The binder covers a largely helical surface on a YlbF family regulator from unclassified Ignavibacteriales. Segments from both ends of the target chain form this surface, a hydrophobic patch bordered by charged and polar side chains. The binder is a 94-residue minibinder with three helices. All structures and binding effects described here are predicted by computation, and none has been measured in a laboratory.

Target sequence: MKMIDTQLQYIADDFIRSLQAIPEVIEYLNSLNKYESDEEISGLTKRYYTLSSAFQKKQYEGTLTQHEITELRELASKIQNNPLNLNLAEKQNAIKSILQECNTTISNEISMDFAKLAAQTSGFCN

Starting binder sequence: DEDEDEKEKIKILIIKIFIGAFLRVFFGRDGGEKGEKKDEEDVEEILELMKKDEDEDKDPPKKDRKKVRELLRLLLRYLLKYMRKEAKEKEKKK

Predicted starting complex, target first:
């Protein structure tokens, strides 16, 4: 496919570039990069998963304290309420309408639900 | 029946082209050697975002998105014509 059909690849690249030029997509990608690069969020997330892992073991053993529950809850709240996390969630909601519009357009042309079809054929990724 | 096999091949190609494009746009696939488990997770996220929510209002299409829709339809129509041509050539060879 790749080397055999140059016109198909050219059209696909145009489609990709048109999506990349949408302001909501640019903002989402910027927000994602900021979130993934932030040292405070990374540190809080690492601490949260470390405690959550220990929390699971202590819960099974019946040794979990109220102090540990409160600390985990406070870490989750700090991560959830971090401005970068809130901004990323907002930007993700904005690109949702773009993806839904693409799904509707493809689905209309092939007379079946594209997202459902792709999910049923998820062996494509295996 | 061979007609069913060709329809399945067309479906797979459509999925591959568009999911690949969405991975490239929304997850920064730039020809990297990312692991296949990473792609699986990203595909699942794309598909979840594409699902219609029964209680959400649709935003009206923006003028900026008209070009996206036109290119999407062009790509899809070209893809469908290409696959029908290949199916016809294989049948004539028999």
């Amino acid at each position: 496919m790749k080397m055999i059909d140059t016109q198909l690849q050219y059209i696909a690249d145009d489609f990709i570039r048109s999506l990349q030029a949408i302001p909501e997509v640019i903002e989402y990608l910027n927000s994602l990069n900021k979130y993934e690069s932030d040292e405070e969020i990374s540190g809080l997330t690492k601490r949260y998963y470390t405690l959550s892992s220990a929390f699971q073991k202590k819960q099974y053993e019946g040794t979990l304290t109220q102090h540990e529950i409160t600390e985990l809850r406070e870490l989750a709240s700090k991560i959830q309420n971090n401005p970068l996390n809130l901004n990323l969630a907002e930007k993700q909601n904005a690109i949702k309408s773009i993806l839904q519009e693409c799904n509707t357009t493809i689905s209309n042309e092939i007379s079946m639900d594209f997202a459902k079809l792709a999910a049923q054929t998820s062996g494509f990724c295996n | 029946d061979e007609d069913e096999d060709e329809k399945e091949k067309i479906k797979i190609l459509i999925i591959k082209i568009f999911i690949g494009a969405f991975l490239r746009v929304f997850f920064g696939r730039d020809g990297g050697e990312k692991g296949e488990k990473k792609d699986e997770e990203d595909v699942e996220e794309i598909l979840e975002l594409m699902k219609k929510d029964e209680d959400e209002d649709k935003d009206p299409p923006k003028k900026d998105r008209k070009k996206v829709r036109e290119l999407l339809r062009l790509l899809l129509r070209y893809l469908l014509k290409y696959m029908r041509k290949e199916a016809k050539e294989k049948e004539k060879k028999k």

Each round mutates the current lead, the best design so far, and is judged against it. Mutations always refer to the binder.

## Round 1

L13→G in helix 1 and P61→S in a loop give a large predicted loss. Position 13 has no steady target contact with either side chain, and S61 gives up only a faint touch on target E101. These contacts explain little. Glycine may destabilize the helix, and removing proline may loosen the loop.

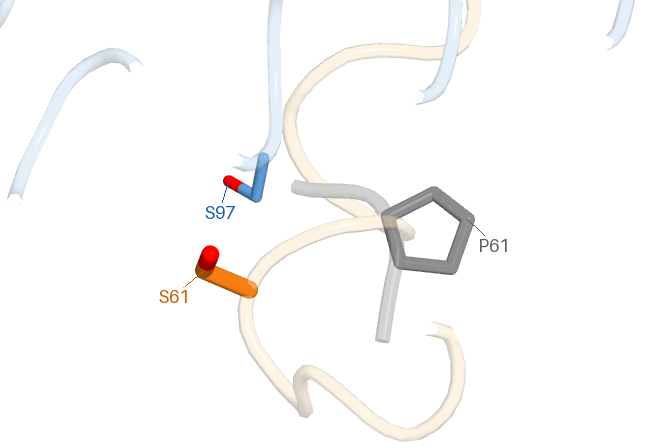
P61→S near target S97, with the old binder overlaid on the new pose; close-ups show old side chains in gray, new ones in orange and target residues in blue. Each close-up shows one of several predicted models, with close polar atoms joined by dashes; only those that persist from model to model count as bonds in the text.

## Round 2

V25→I in helix 1 and Y78→M in helix 3 are predicted to weaken binding greatly. I25 keeps target I16 and L19 but loses Q20. M78 still lies against target Q7 and I11, but loses L8 and the tyrosine's hydrogen bond to D5. Either mutation could be responsible.

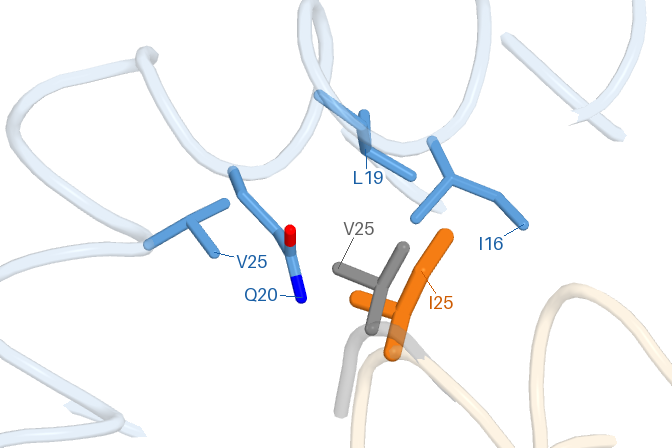
V25→I with target I16, L19, Q20 and V25.

## Round 3

With K16→E and F22→L, both in helix 1, the modelled interaction gets weaker. F22 spans target F15, L19, L99 and C102, whereas leucine reaches only L99, suggesting that it fills this hydrophobic site less well. E16 also gives up the lysine's packing against target F124 and only grazes M1.

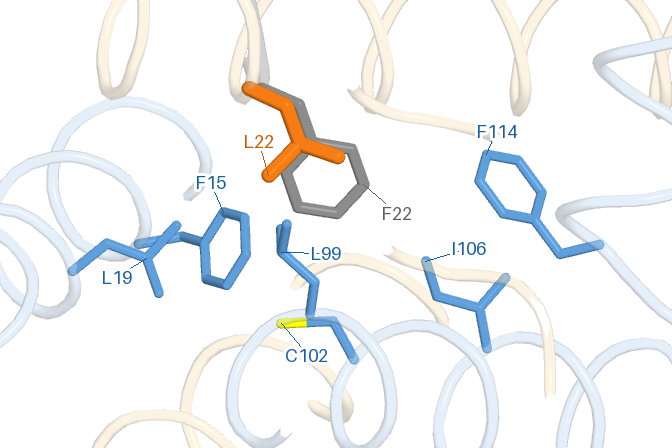
F22→L among target F15, L19, L99 and C102.

## Round 4

F22→V, paired with the loop mutation E36→D, brings a large predicted loss. Valine likewise keeps only target L99, although binder F18 picks up C102. Position 36 has no steady target contact before or after. Lost packing is a plausible cause, but the pair does not isolate it.

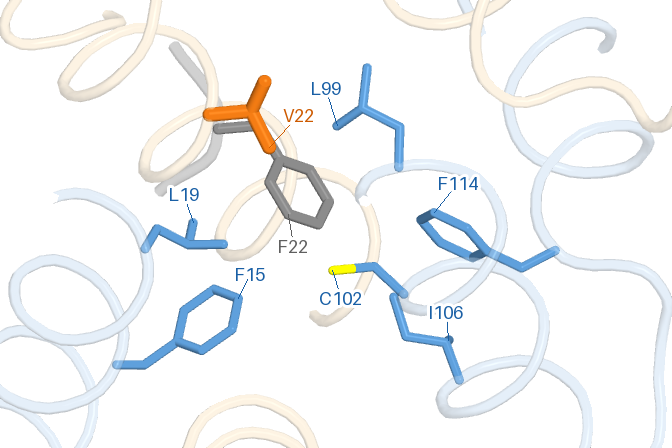
F22→V among target F15, L19, L99 and C102.

## Round 5

K11→L and I15→R in helix 1 are predicted to strengthen binding. L11 keeps target L117 and exchanges M112 for F114, placing a fully nonpolar side chain against hydrophobic partners. R15 gives up target L117 and T121, packs against F114 and A118, and hydrogen-bonds to the A118 backbone. Arginine plausibly fits because its long stem can pack while its tip donates a hydrogen bond. Both mutations enter the current lead, with their separate contributions unknown.

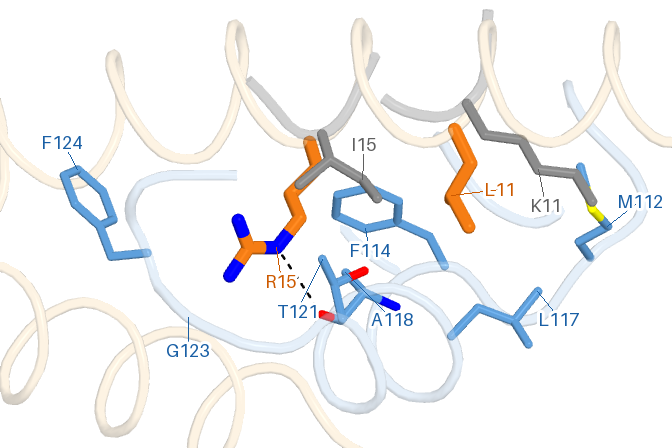
K11→L and I15→R with target M112, F114, L117, A118 and T121.

## Round 6

The design carrying R69→L and L75→M in helix 3 is predicted to bind more weakly. L69 touches target E101 and C102 but cannot make the arginine's salt bridge to E101, and binder R73 loses its bridge to target E109. M75 retains the leucine's partners, target I11, A12 and F15, so lost charge pairing seems the likelier cause.

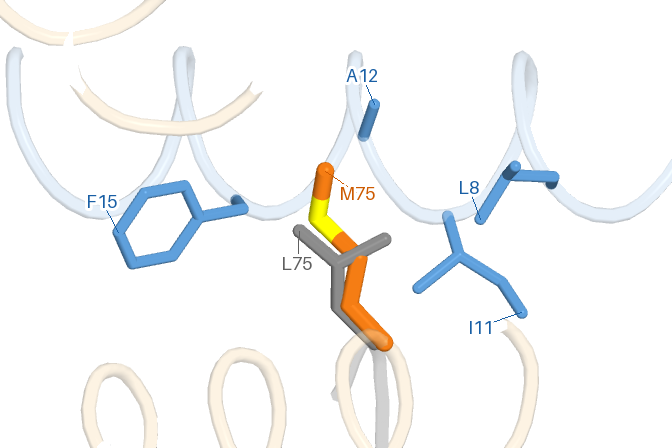
L75→M with target L8, I11, A12 and F15.

## Round 7

L11→H and F22→Y produce a large predicted loss. The variant has no reliable binding pose, so its contacts cannot be read. Both mutations bring polar groups to hydrophobic sites, position 11 at target F114 and L117, and position 22 at F15, L19, L99 and C102. Burying those groups may be costly.

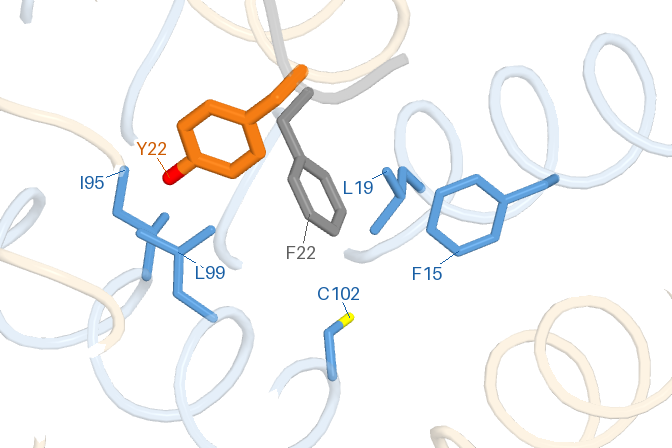
F22→Y with target F15, L19, L99 and C102.

## Round 8

The modelled interaction gets much weaker with R15→G and L72→Y, and the binder's placement becomes uncertain. Glycine removes the side chain that hydrogen-bonds to target A118. In helix 3, L72 sits among target F15, C102, T105 and I106, where a tyrosine ring may be too bulky.

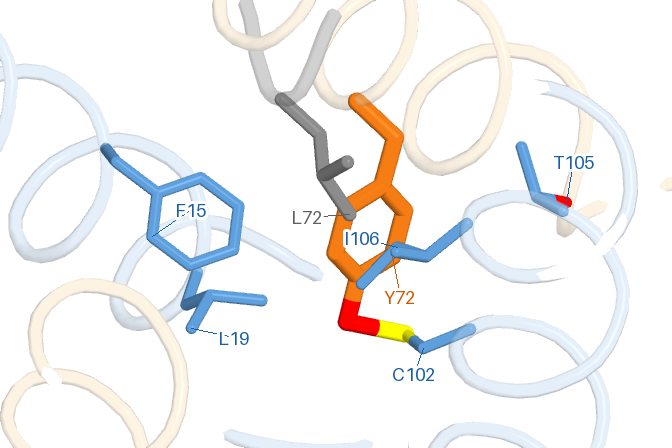
L72→Y among target F15, C102, T105 and I106.

## Round 9

R24→W in helix 1 and R77→H in helix 3 are predicted to weaken binding sharply, leaving no trustworthy pose. In the current lead, these arginines form salt bridges with target D13 and E109, respectively. Tryptophan is uncharged and histidine mostly so, making either a poor substitute beside an acid.

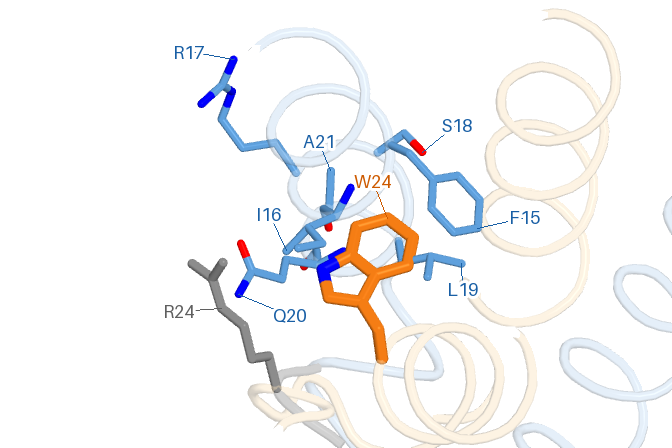
R24→W near target I16, R17 and Q20, with the variant overlaid on the earlier design's pose.

## Round 10

A large predicted loss follows V25→I combined with R77→Y. I25 now holds only target L19, and Y77 loses the salt bridge to target E109 without finding another partner. Binder R24 also parts from target D13. Isoleucine at 25 has again shed contacts despite its greater size, hinting at a tight fit, though it is never tested alone.

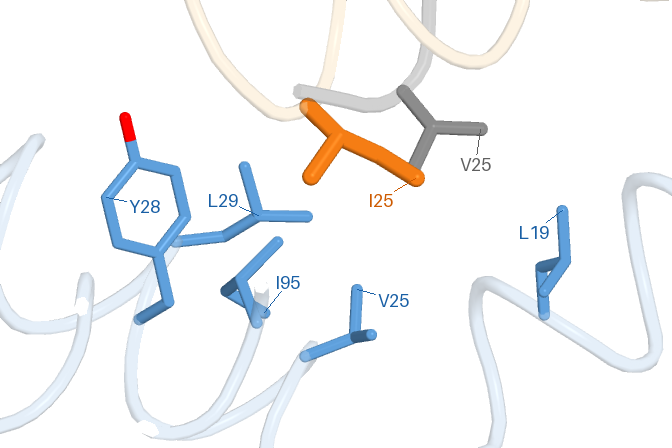
V25→I with target L19, V25 and Y28, with the old binder overlaid on the new pose.

## Round 11

K51→A in a loop and Y78→A leave predicted binding about the same, and the current lead stays. Position 51 hydrogen-bonds to target Q100 through its backbone, which alanine preserves. A78 only brushes target L8 and I11, abandoning the tyrosine's hydrogen bonds to I4 and Q7. The tyrosine thus appears dispensable here, which casts more suspicion on V25→I in round 2.

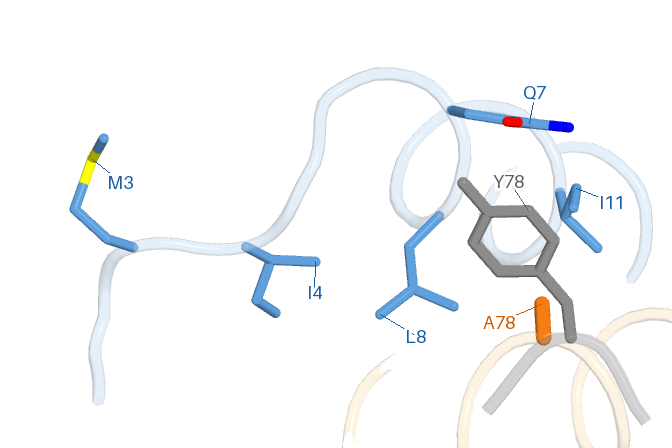
Y78→A with target I4, Q7, L8 and I11.

## Round 12

With V43→L in helix 2 and R77→N, the design is predicted to bind far more weakly. Neither side chain at 43 steadily touches the target. The short, neutral N77 scarcely reaches target E109, and binder R15 loses target F114. The missing salt bridge is a suspect shared with the other replacements of R77.

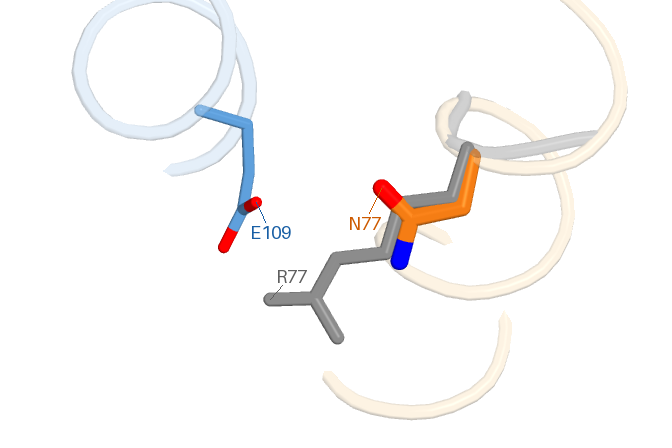
R77→N beside target E109.

## Round 13

L23→D in helix 1 and E45→D in helix 2 cause a large predicted loss. The shorter D45 loses the glutamate's hydrogen bond to target Q92. Position 23 has no steady target contact in either form, so any harm there is probably indirect, perhaps because aspartate disturbs the binder's own fold.

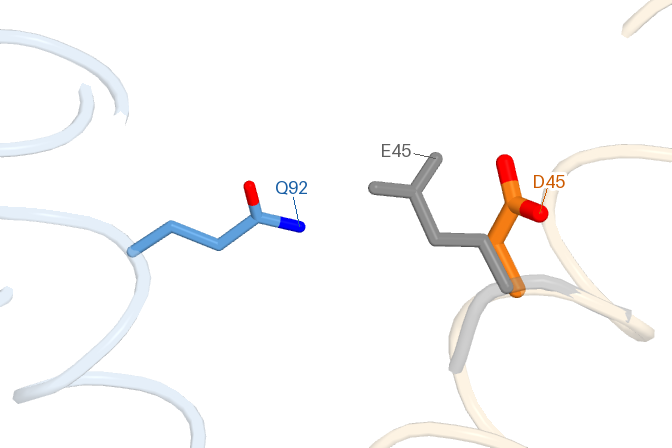
E45→D beside target Q92.

## Round 14

L71→K and Y82→Q in helix 3 yield a predicted gain. K71 keeps the leucine's packing against target D14 and F15, reaches S18 and adds a salt bridge to D14. Lysine seems suited to this boundary between nonpolar and acidic surface. Q82 drops the tyrosine's contact with target I4. The new bridge is the more visible explanation, though its effect is not isolated, and both mutations join the current lead.

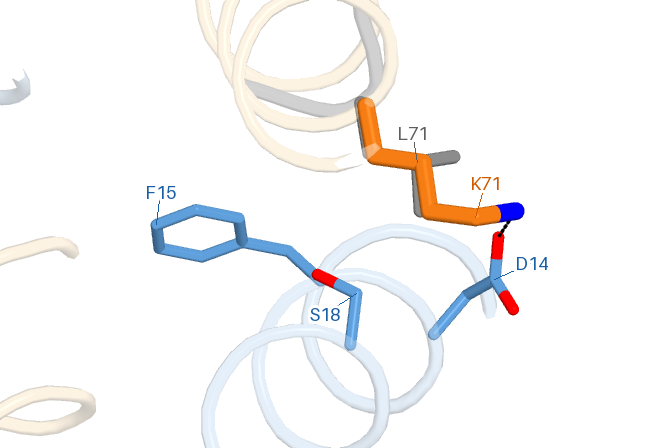
L71→K with target D14, F15 and S18.

## Round 15

I46→Y in helix 2 and R65→H in a loop make the modelled interaction much weaker. Y46 only skims target Y28 and L99. H65 replaces a salt bridge to target E101 with a hydrogen bond and loses its bond to S97, while gaining I22. Binder F22 also loses target F15 and C102, so both charge pairing and packing may suffer.

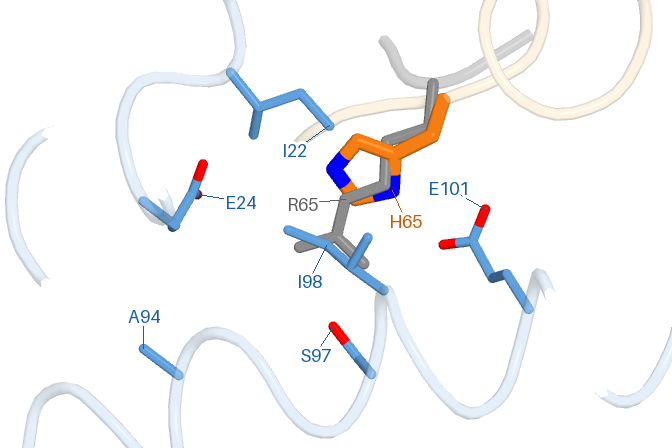
R65→H with target I22, S97, I98 and E101.

## Round 16

V68→N and K71→L in helix 3 are predicted to weaken binding substantially. N68 hydrogen-bonds to target S18 and keeps I22, but loses the valine's contact with L19. Restoring leucine at 71 removes the bridge to target D14. The new hydrogen bond apparently cannot offset these changes.

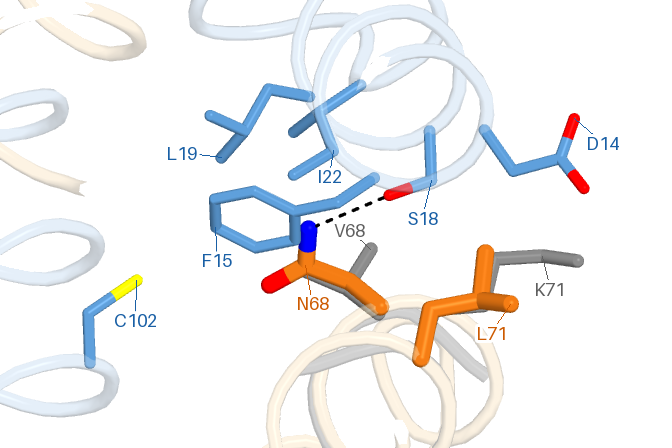
V68→N and K71→L with target D14, F15, S18, L19 and I22.

## Round 17

For R73→N and L75→P in helix 3, the result is a large predicted loss. N73 loses the salt bridge to target E109, and P75 leaves target I11 and A12, lying against F15 and S18 as the binder shifts position. Proline cannot donate a backbone hydrogen bond and probably distorts the helix.

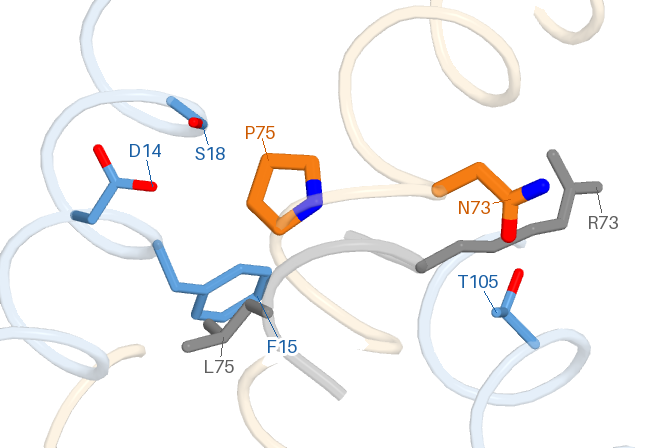
R73→N and L75→P with target D14, F15, S18 and T105, with the old binder overlaid on the new pose.

## Round 18

L11→V with F22→V makes no appreciable difference to predicted binding, and neither is carried forward. V22 again contacts only target L99, but V11 adds target M112, F114 and A118 to L117. That broader packing may compensate. Given round 4, the cost of valine at 22 appears to depend on the surrounding sequence.

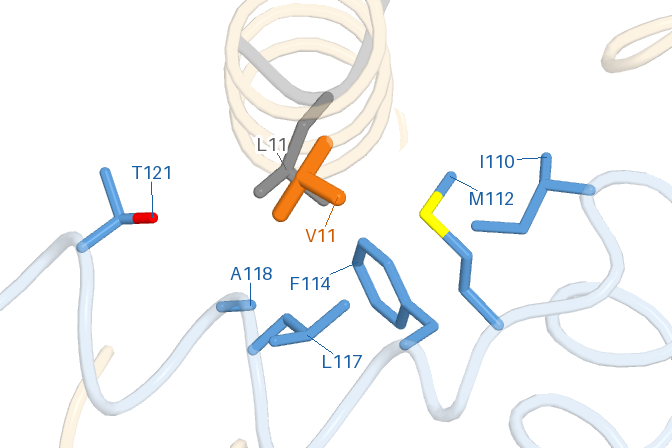
L11→V with target M112, F114, L117 and A118.

## Round 19

F18→Q and F26→Y in helix 1 give a large predicted loss, with no dependable pose. In the current lead, F18 rests on target F15 and I106, and F26 on target V25, I95 and L99. An amide or an added hydroxyl may be hard to accommodate among such nonpolar partners.

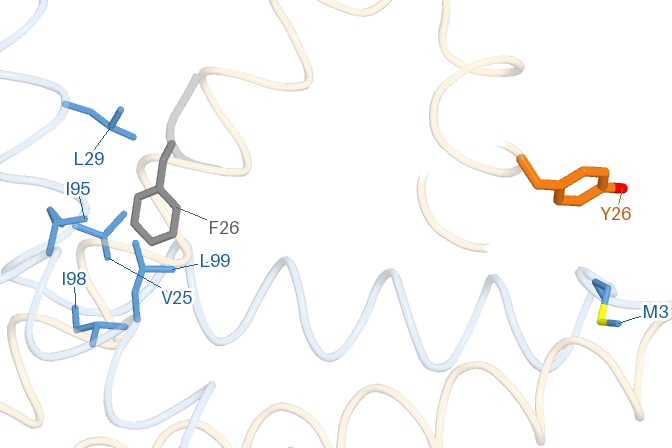
F26→Y near target V25, I95 and L99, with the variant overlaid on the earlier design's pose.

## The final design

The best design is that of round 14, carrying K11→L, I15→R, L71→K and Y82→Q. It has a confidently modelled interface and is predicted to bind far more tightly than the starting binder.

Final binder sequence: DEDEDEKEKILILIRKIFIGAFLRVFFGRDGGEKGEKKDEEDVEEILELMKKDEDEDKDPPKKDRKKVREKLRLLLRYLLKQMRKEAKEKEKKK

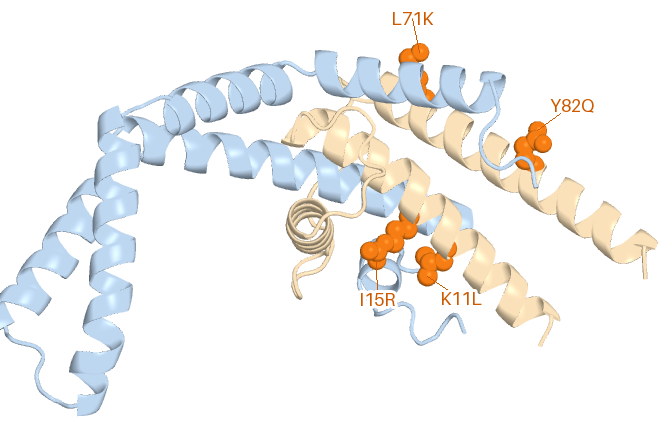
The final complex, with the target in pale blue, the binder in pale orange and side chains that differ from the start as orange spheres.

## What this target wants

The predictions favor a nonpolar center. Binder F18, F22, V25 and F26 in helix 1, with V68, L72 and L75 in helix 3, cover the patch around target F15, L19, L99 and I106. Nearby, position 11 suits a small or medium hydrophobic side chain against target L117, and arginine at 15 can both pack against A118 and bond to its backbone.

Around the rim, they favor long, positive side chains facing the target's acids: binder R24 at D13, K71 at D14, R65 and R69 at E101, and R73 and R77 at E109. The side chains at binder positions 51, 78 and 82 appear less important.

Because mutations come in pairs, individual preferences remain inferences. With that caution, the predictions argue against polar or bulkier residues in the center, uncharged replacements for the rim arginines, and glycine or proline within the helices.